The target was a Clostridium protein containing a type VII secretion system EssD-like domain. The site was a helical face together with neighbouring strands and loops, and the binder was a 113-residue nanobody.

Target sequence, possibly one domain of the protein: MWCGTKKVSVAKSGIKVASELKNGKALTESEIIASSGIGNLKGTKGGAEAAEKVKYGEQYTKVNGKKALKSNVEYVTEEGYKYATDSSGRISTVEGSLDAGKAKRNAYAQRTVGKDNGRLNTDDGGHLIASIFKGSGELDNLVPMDATLNRGDWKTMESSWAKALDNGKTVDVKIEPIYSGTSQRPTSFKVKYKVDNGRWIKETFTN

Starting nanobody: EVQLVESGGGVVQPGGSLRLSCVASRIEEPSPLMAWYRQTPGNQRDWLATIELDGTTDYADSVKGRFTVSRDNAKNTVYLQMNSLRPEDTALYYCRDPIYNYWGQGTLVTVSS

Predicted structure:
């Protein structure tokens, strides 16, 4: 039934880093961070900016007097979930190993995420990492999400992860909201997950 | 490898009923979560219902009150009872184990006069 699997391709035009070469070879982001001893690599990249690592709690800023996420940062929660933001201050990825638990919800944050910038009246404030996996209830883990998706197929996926954890299995996930223009509302989500040492399972959800 | 096989599809008049079955084989224990989906040509698969090992269920609004999911764990079988069928319920119906992303081949339901 898998019809949507695309050939993996090297994104030739997507890499704009005018890499500062070390011994004639381009460095990975990990190697650049390790060799420089700094968490900000702005001086060593020519195109794509490496995200600045910020202390958890410092991922926020204000835009027009309203709380927002900083652009081009990485933050890691106490639970080990690693997030990145894009140049528009939107969550571009989250990844981690799931752990069962419960985080507080924030009803105001859920009602207001993406308001006046792409949110539809019928959207939920959807968690990227569900609260049952200790996902934050704050802006740093919320996106506008189609309510039918959030309450249906997305919830089914989360339930499957919870059941795997209940049965003593591990679950690793990566979630990539995909955007158009400067909207805060994702057009789709690319998700992959792995149960124990199984293969990565990939899904794409239209939002 | 686990194999899911749906059956029970067919042609039925509006207002009629059908019961679909999904049998899992090549398994050692029942899956803790099973789901039903449907798909019309040119569209994405729509989630319909989930059922947990203990019988706990959840339904899409579009089918709530008309469809009932149940399971017989001794037979590794999940059922979808479909009542008050409408022409818009015409689709290919799939069962799924969402934990490991196993899908059946589907069974066709046609609701027409």

All structures and binding outcomes here came from computation, not experiment. Nanobody residues are numbered sequentially, without an antibody scheme.

At the start, the nanobody's CDR1, CDR2 and framework lay against the target's helical stretch from G152 to K163, while CDR3 reached across to strand residues Y193, V195, I201 and E203. Each mutant was made from the best design so far, called the working design, and compared with it.

## Mutant 1: E29D, T56S, I99V

The sequence containing E29D, T56S and I99V was predicted to bind more loosely, and was set aside. Binder positions 29 and 56 made no steady contact before or after, and the smaller V99 in CDR3 still rested on target S160. Elsewhere, binder T50 gained a hydrogen bond to target T156, and binder R96 lost its salt bridge to target D153. No single cause stood out.

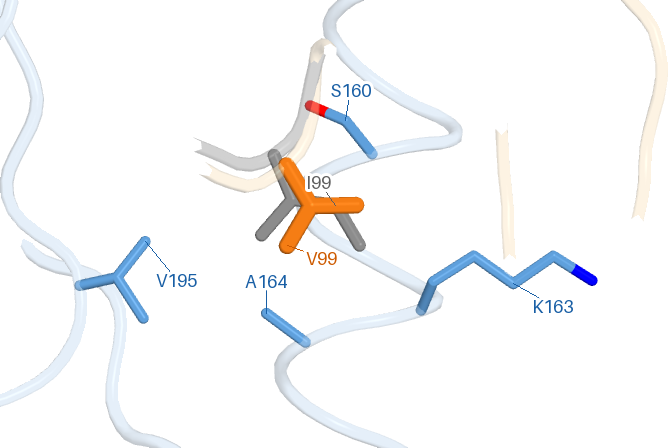
I99V beside target S160, K163, A164 and V195, with the old side chain gray, the new one orange and target residues blue. Only one of the repeated predictions is pictured each time, with dashes for its possible hydrogen bonds; a bond that most other predictions lack is treated as absent in the text.

## Mutant 2: R96S, P98T, I99P

With R96S, P98T and I99P, the binder was a far weaker predicted hit than the working design. In CDR3, R96 had paired with target D153 and E203, while P98 had touched target T156 and made a backbone hydrogen bond to Y193. The mutant could not be placed reliably, perhaps because it removed a complementary charge and moved a rigid proline along the loop.

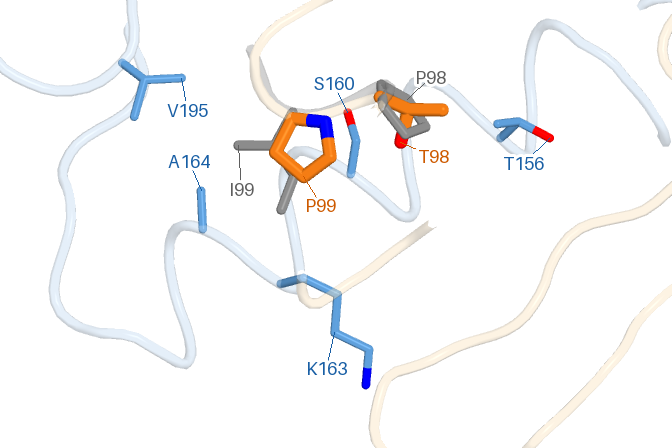
I99P and P98T, overlaid on the working design's pose, near target T156, S160 and V195.

## Mutant 3: A35L, R96N, N101F

Together, A35L, R96N and N101F badly hurt predicted binding. Binder A35 had only grazed target T156, and N101 had leaned on target I201. Both became bulkier, while position 96 lost the charge behind its salt bridges. No convincing complex emerged, and either crowding or the missing charge could have been responsible.

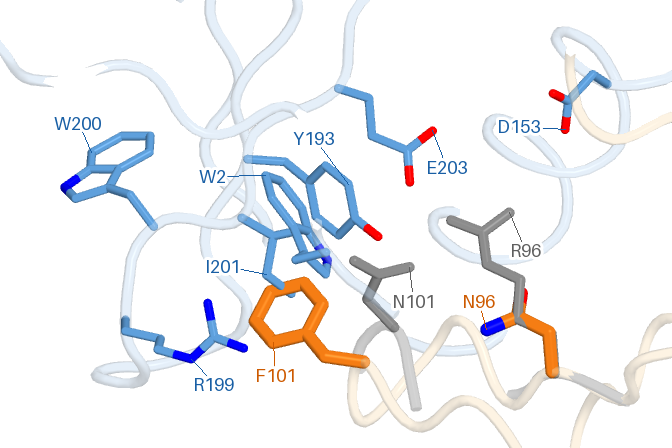
N101F and R96N, overlaid on the working design's pose, near target D153, I201 and E203.

## Mutant 4: N101D

Given N101D, the mutant was expected to surpass the working design in binding, and it took over that role. Aspartate is about the size of asparagine, and this CDR3 residue kept its contact with target I201. However, its negative charge sat near target E203, and binder R96 lost its bridge to target D153. These contacts did not explain the gain.

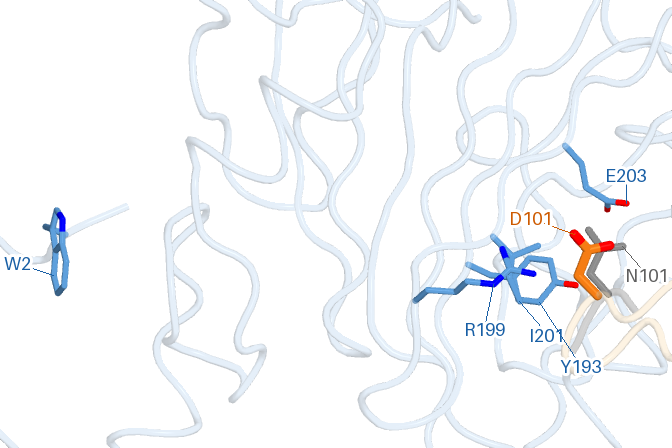
N101D among target Y193, R199, I201 and E203.

## Mutant 5: P32Q, E52W, R96I

The P32Q, E52W and R96I mutant looked like a far worse binder in the prediction, with no dependable placement. Binder P32 and E52 had both pressed against target K163, with E52 also pairing with its charge. Hydrophobic residues at 52 and 96 could not form the salt bridges to target K163 and E203, which may have loosened both the helical and strand sides of the site.

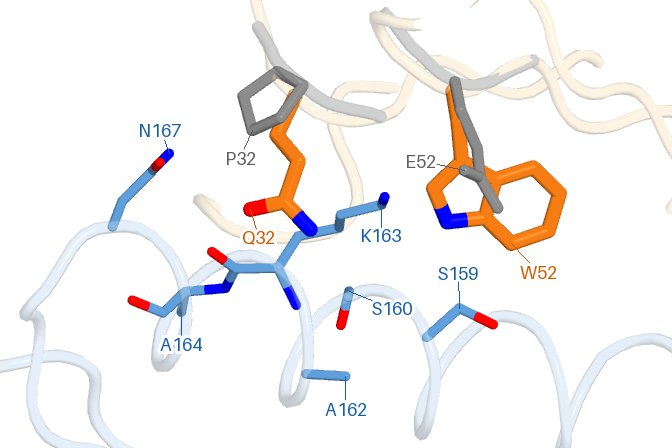
E52W and P32Q, overlaid on the working design's pose, near target S159, K163 and N167.

## Mutant 6: T50D, E52D, D101T

The sequence carrying T50D, E52D and D101T was modelled as binding far more loosely, and its position was uncertain. In CDR2, a charge replaced the threonine lying on target T156, and the acid reaching target K163 became shorter. Either could have been costly, as could giving up the newly adopted D101.

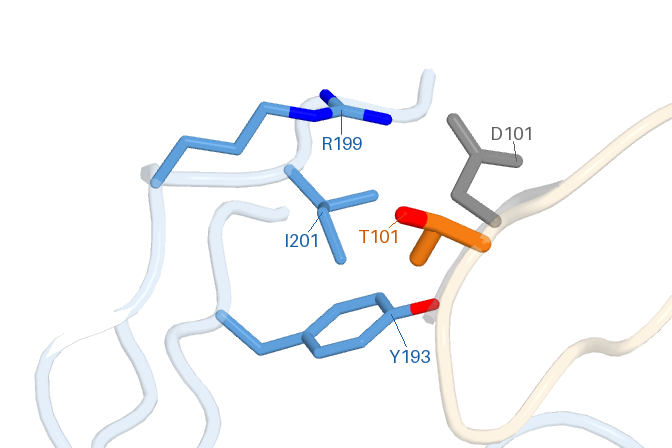
D101T, overlaid on the working design's pose, near target Y193, R199 and I201.

## Mutant 7: L33Y, D58L, P98Q

The binder with L33Y, D58L and P98Q was a much weaker computed hit, lacking a clear binding mode. Its L33 had sat against target S159 and S160, D58 had paired with target K155, and P98 had covered target T156 and S160. Larger side chains at 33 and 98 may not have fitted so close to the helix.

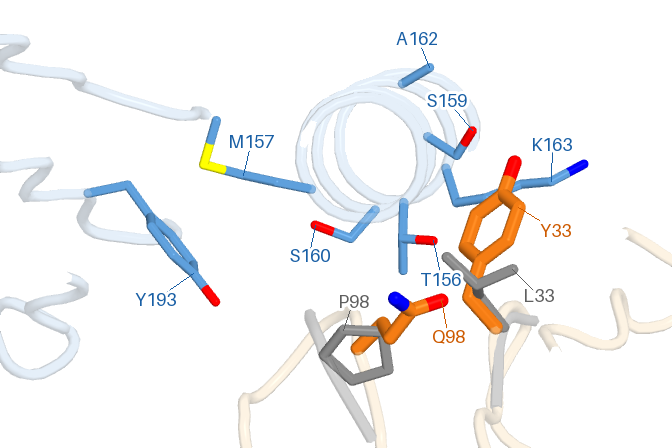
L33Y and P98Q, overlaid on the working design's pose, near target T156, S159 and S160.

## Mutant 8: E52D, P98Y, I99S

The E52D, P98Y and I99S swaps sharply reduced predicted binding and left the complex unresolved. Binder P98 and I99 had formed a compact nonpolar patch over target S160. A large aromatic ring beside a small polar serine probably matched that surface poorly, though the shorter acid facing target K163 may also have mattered.

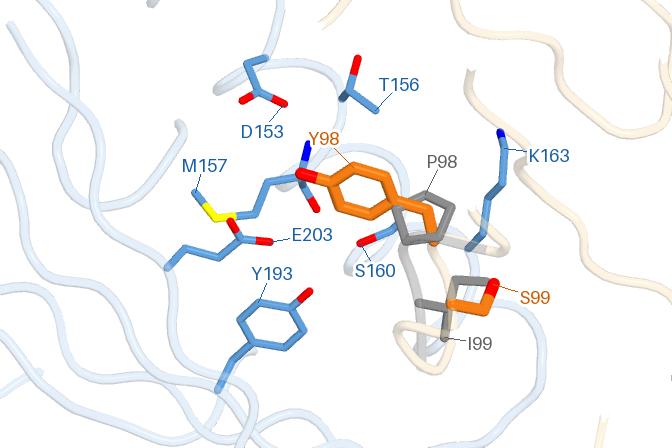
P98Y and I99S beside target T156, S160 and Y193.

## Mutant 9: L33A

Given L33A alone, the mutant was expected to fall far short of the working design. Trimming this CDR1 leucine to a methyl group removed most of the side chain that had met target S159 and S160, and no trustworthy pose remained. This suggested that nonpolar bulk mattered here, even opposite small polar residues.

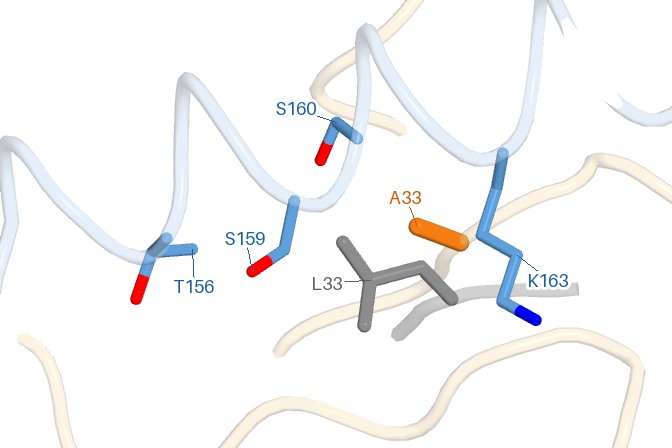
L33A beside target T156, S159, S160 and K163.

## Mutant 10: I99V, Y100A, D101Y

The I99V, Y100A and D101Y mutant looked much worse in predicted binding and found no settled position. These CDR3 residues had touched target S160, V195 and I201, respectively. Losing the ring against hydrophobic V195 was a plausible cost, but it could not be separated from the other swaps.

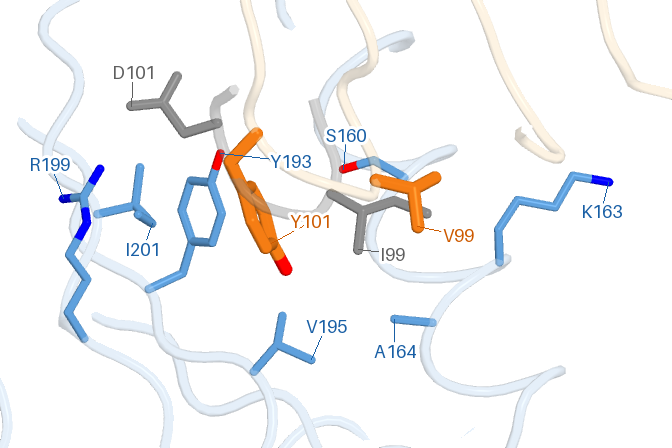
D101Y and I99V beside target S160, V195, R199 and I201.

## Mutant 11: L33I, T56S, D58G

The sequence containing L33I, T56S and D58G was predicted to bind more tightly, and became the working design. In a shifted pose, binder I33 kept its contacts with target S159 and S160 and also reached K163, while binder T50 gained a hydrogen bond to target T156. In CDR2, S56 made no steady contact and G58 gave up the salt bridge to target K155. Isoleucine's branching may have suited the helix better, although no swap was tested alone.

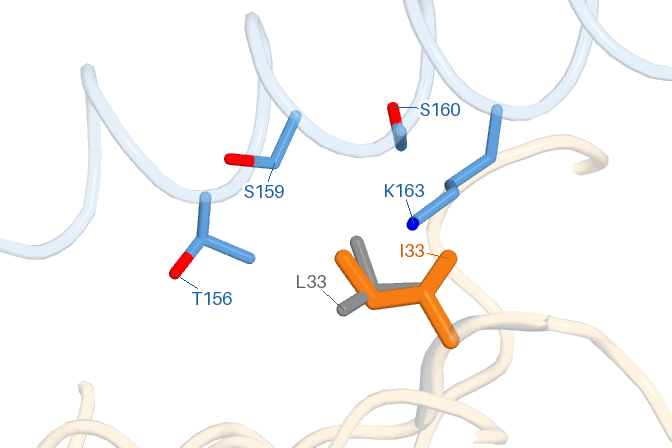
L33I near target S159, S160 and K163, with the old binder overlaid on the new pose.

## Mutant 12: E52L, R96H, D101M

With E52L, R96H and D101M, the binder was a far weaker predicted hit that could not be confidently positioned. Leucine could not pair with target K163, and histidine, shorter than arginine and mostly neutral, was probably a poor partner for target E203. The aspartate lying against target I201 was gone too.

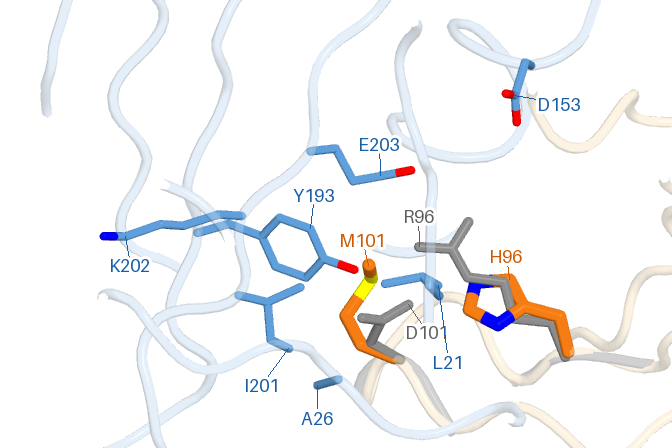
D101M and R96H, overlaid on the working design's pose, near target D153, I201 and E203.

## Mutant 13: A35T

The A35T swap was roughly neutral for predicted binding and was not kept. Like alanine, threonine only brushed target T156. The pose shifted, taking binder P98 off target T156 and bringing binder D101 near the like charge of target E203, with little apparent net effect.

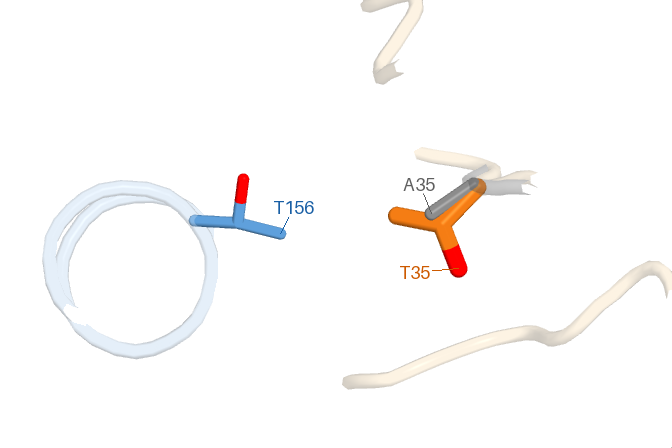
A35T beside target T156.

## Mutant 14: P98Q, I99V, Y100F

Given P98Q, I99V and Y100F, the mutant was expected to trail the working design by a wide margin, and its pose was unreliable. Binder I99, on target S160 and V195, lost one carbon, and binder Y100, also on V195, lost its hydroxyl. P98Q was the most drastic swap, and may have relaxed the backbone that bonded to target Y193.

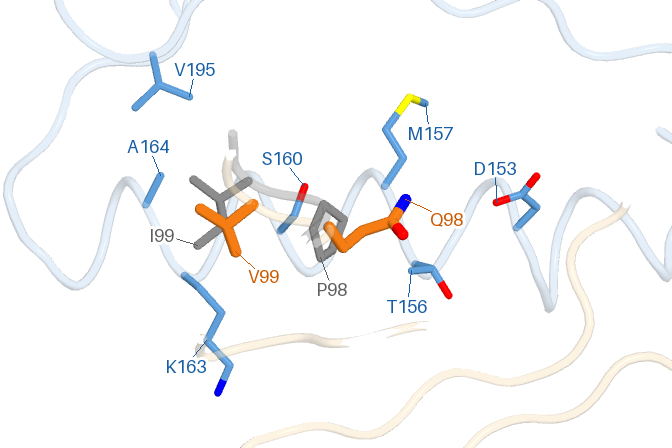
P98Q and I99V beside target T156, S160 and V195.

## Mutant 15: E29V, S31A, T50V

The E29V, S31A and T50V mutant looked like a better binder in the prediction, and all three swaps were kept. CDR1 positions 29 and 31 had no lasting target contact in either form. Binder V50 still sat on target T156 but lost threonine's hydrogen bond. A nonpolar group of similar shape may have suited that spot, though the contacts did not establish which swap helped.

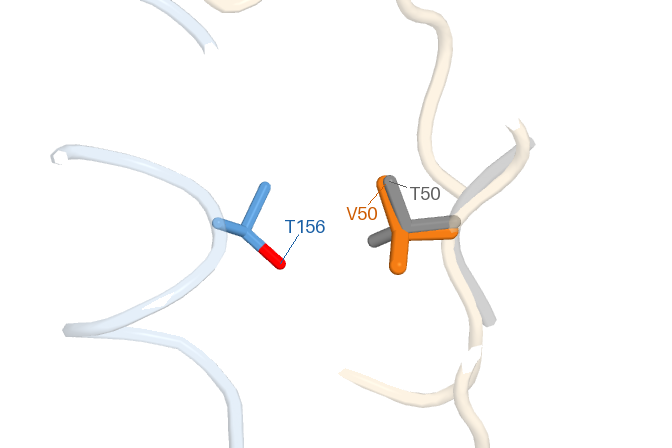
T50V beside target T156.

## What this target wants

Mutant 15 was the best design overall, carrying E29V, S31A, L33I, T50V, T56S, D58G and N101D. It was predicted to bind far better than the start, with a confidently modelled interface.

Final nanobody: EVQLVESGGGVVQPGGSLRLSCVASRIEVPAPIMAWYRQTPGNQRDWLAVIELDGSTGYADSVKGRFTVSRDNAKNTVYLQMNSLRPEDTALYYCRDPIYDYWGQGTLVTVSS

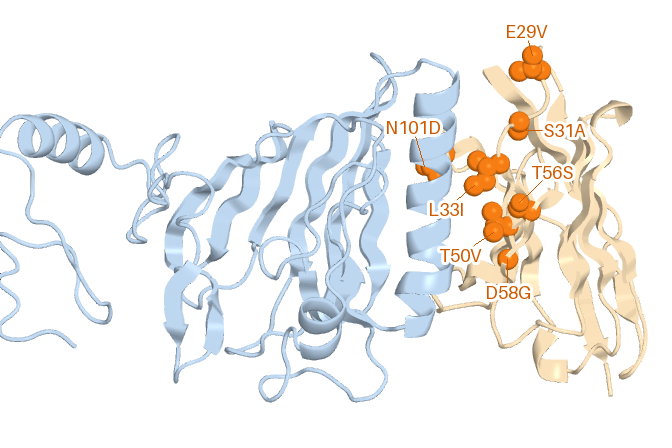
The final complex, with the target pale blue, the binder pale orange and side chains that differ from the start as orange spheres.

Along the target's helical face, the predictions favored compact nonpolar binder residues: P32 on K163, I33 across S159, S160 and K163, V50 on T156, and P98 and I99 around S160. On the target's strands, the backbone of binder P98 bonded to Y193, and binder I99 and Y100 covered V195.

The favored design also matched charges, pairing binder E52 with target K163, R96 with target E203 and, in the final model, D101 with target R199. The bridge to target K155 appeared dispensable. Framework residues Y37, Q44 and W47 hydrogen-bonded to target D153, T206 and T156, respectively, but were never varied.

The predictions argued most directly against shrinking binder position 33 to alanine. Every mutant that replaced E52, R96 or P98 also fared far worse, though always alongside other swaps. On that evidence, they favored keeping a long acid at 52, arginine at 96 and proline at 98, with branched aliphatic side chains against the helix.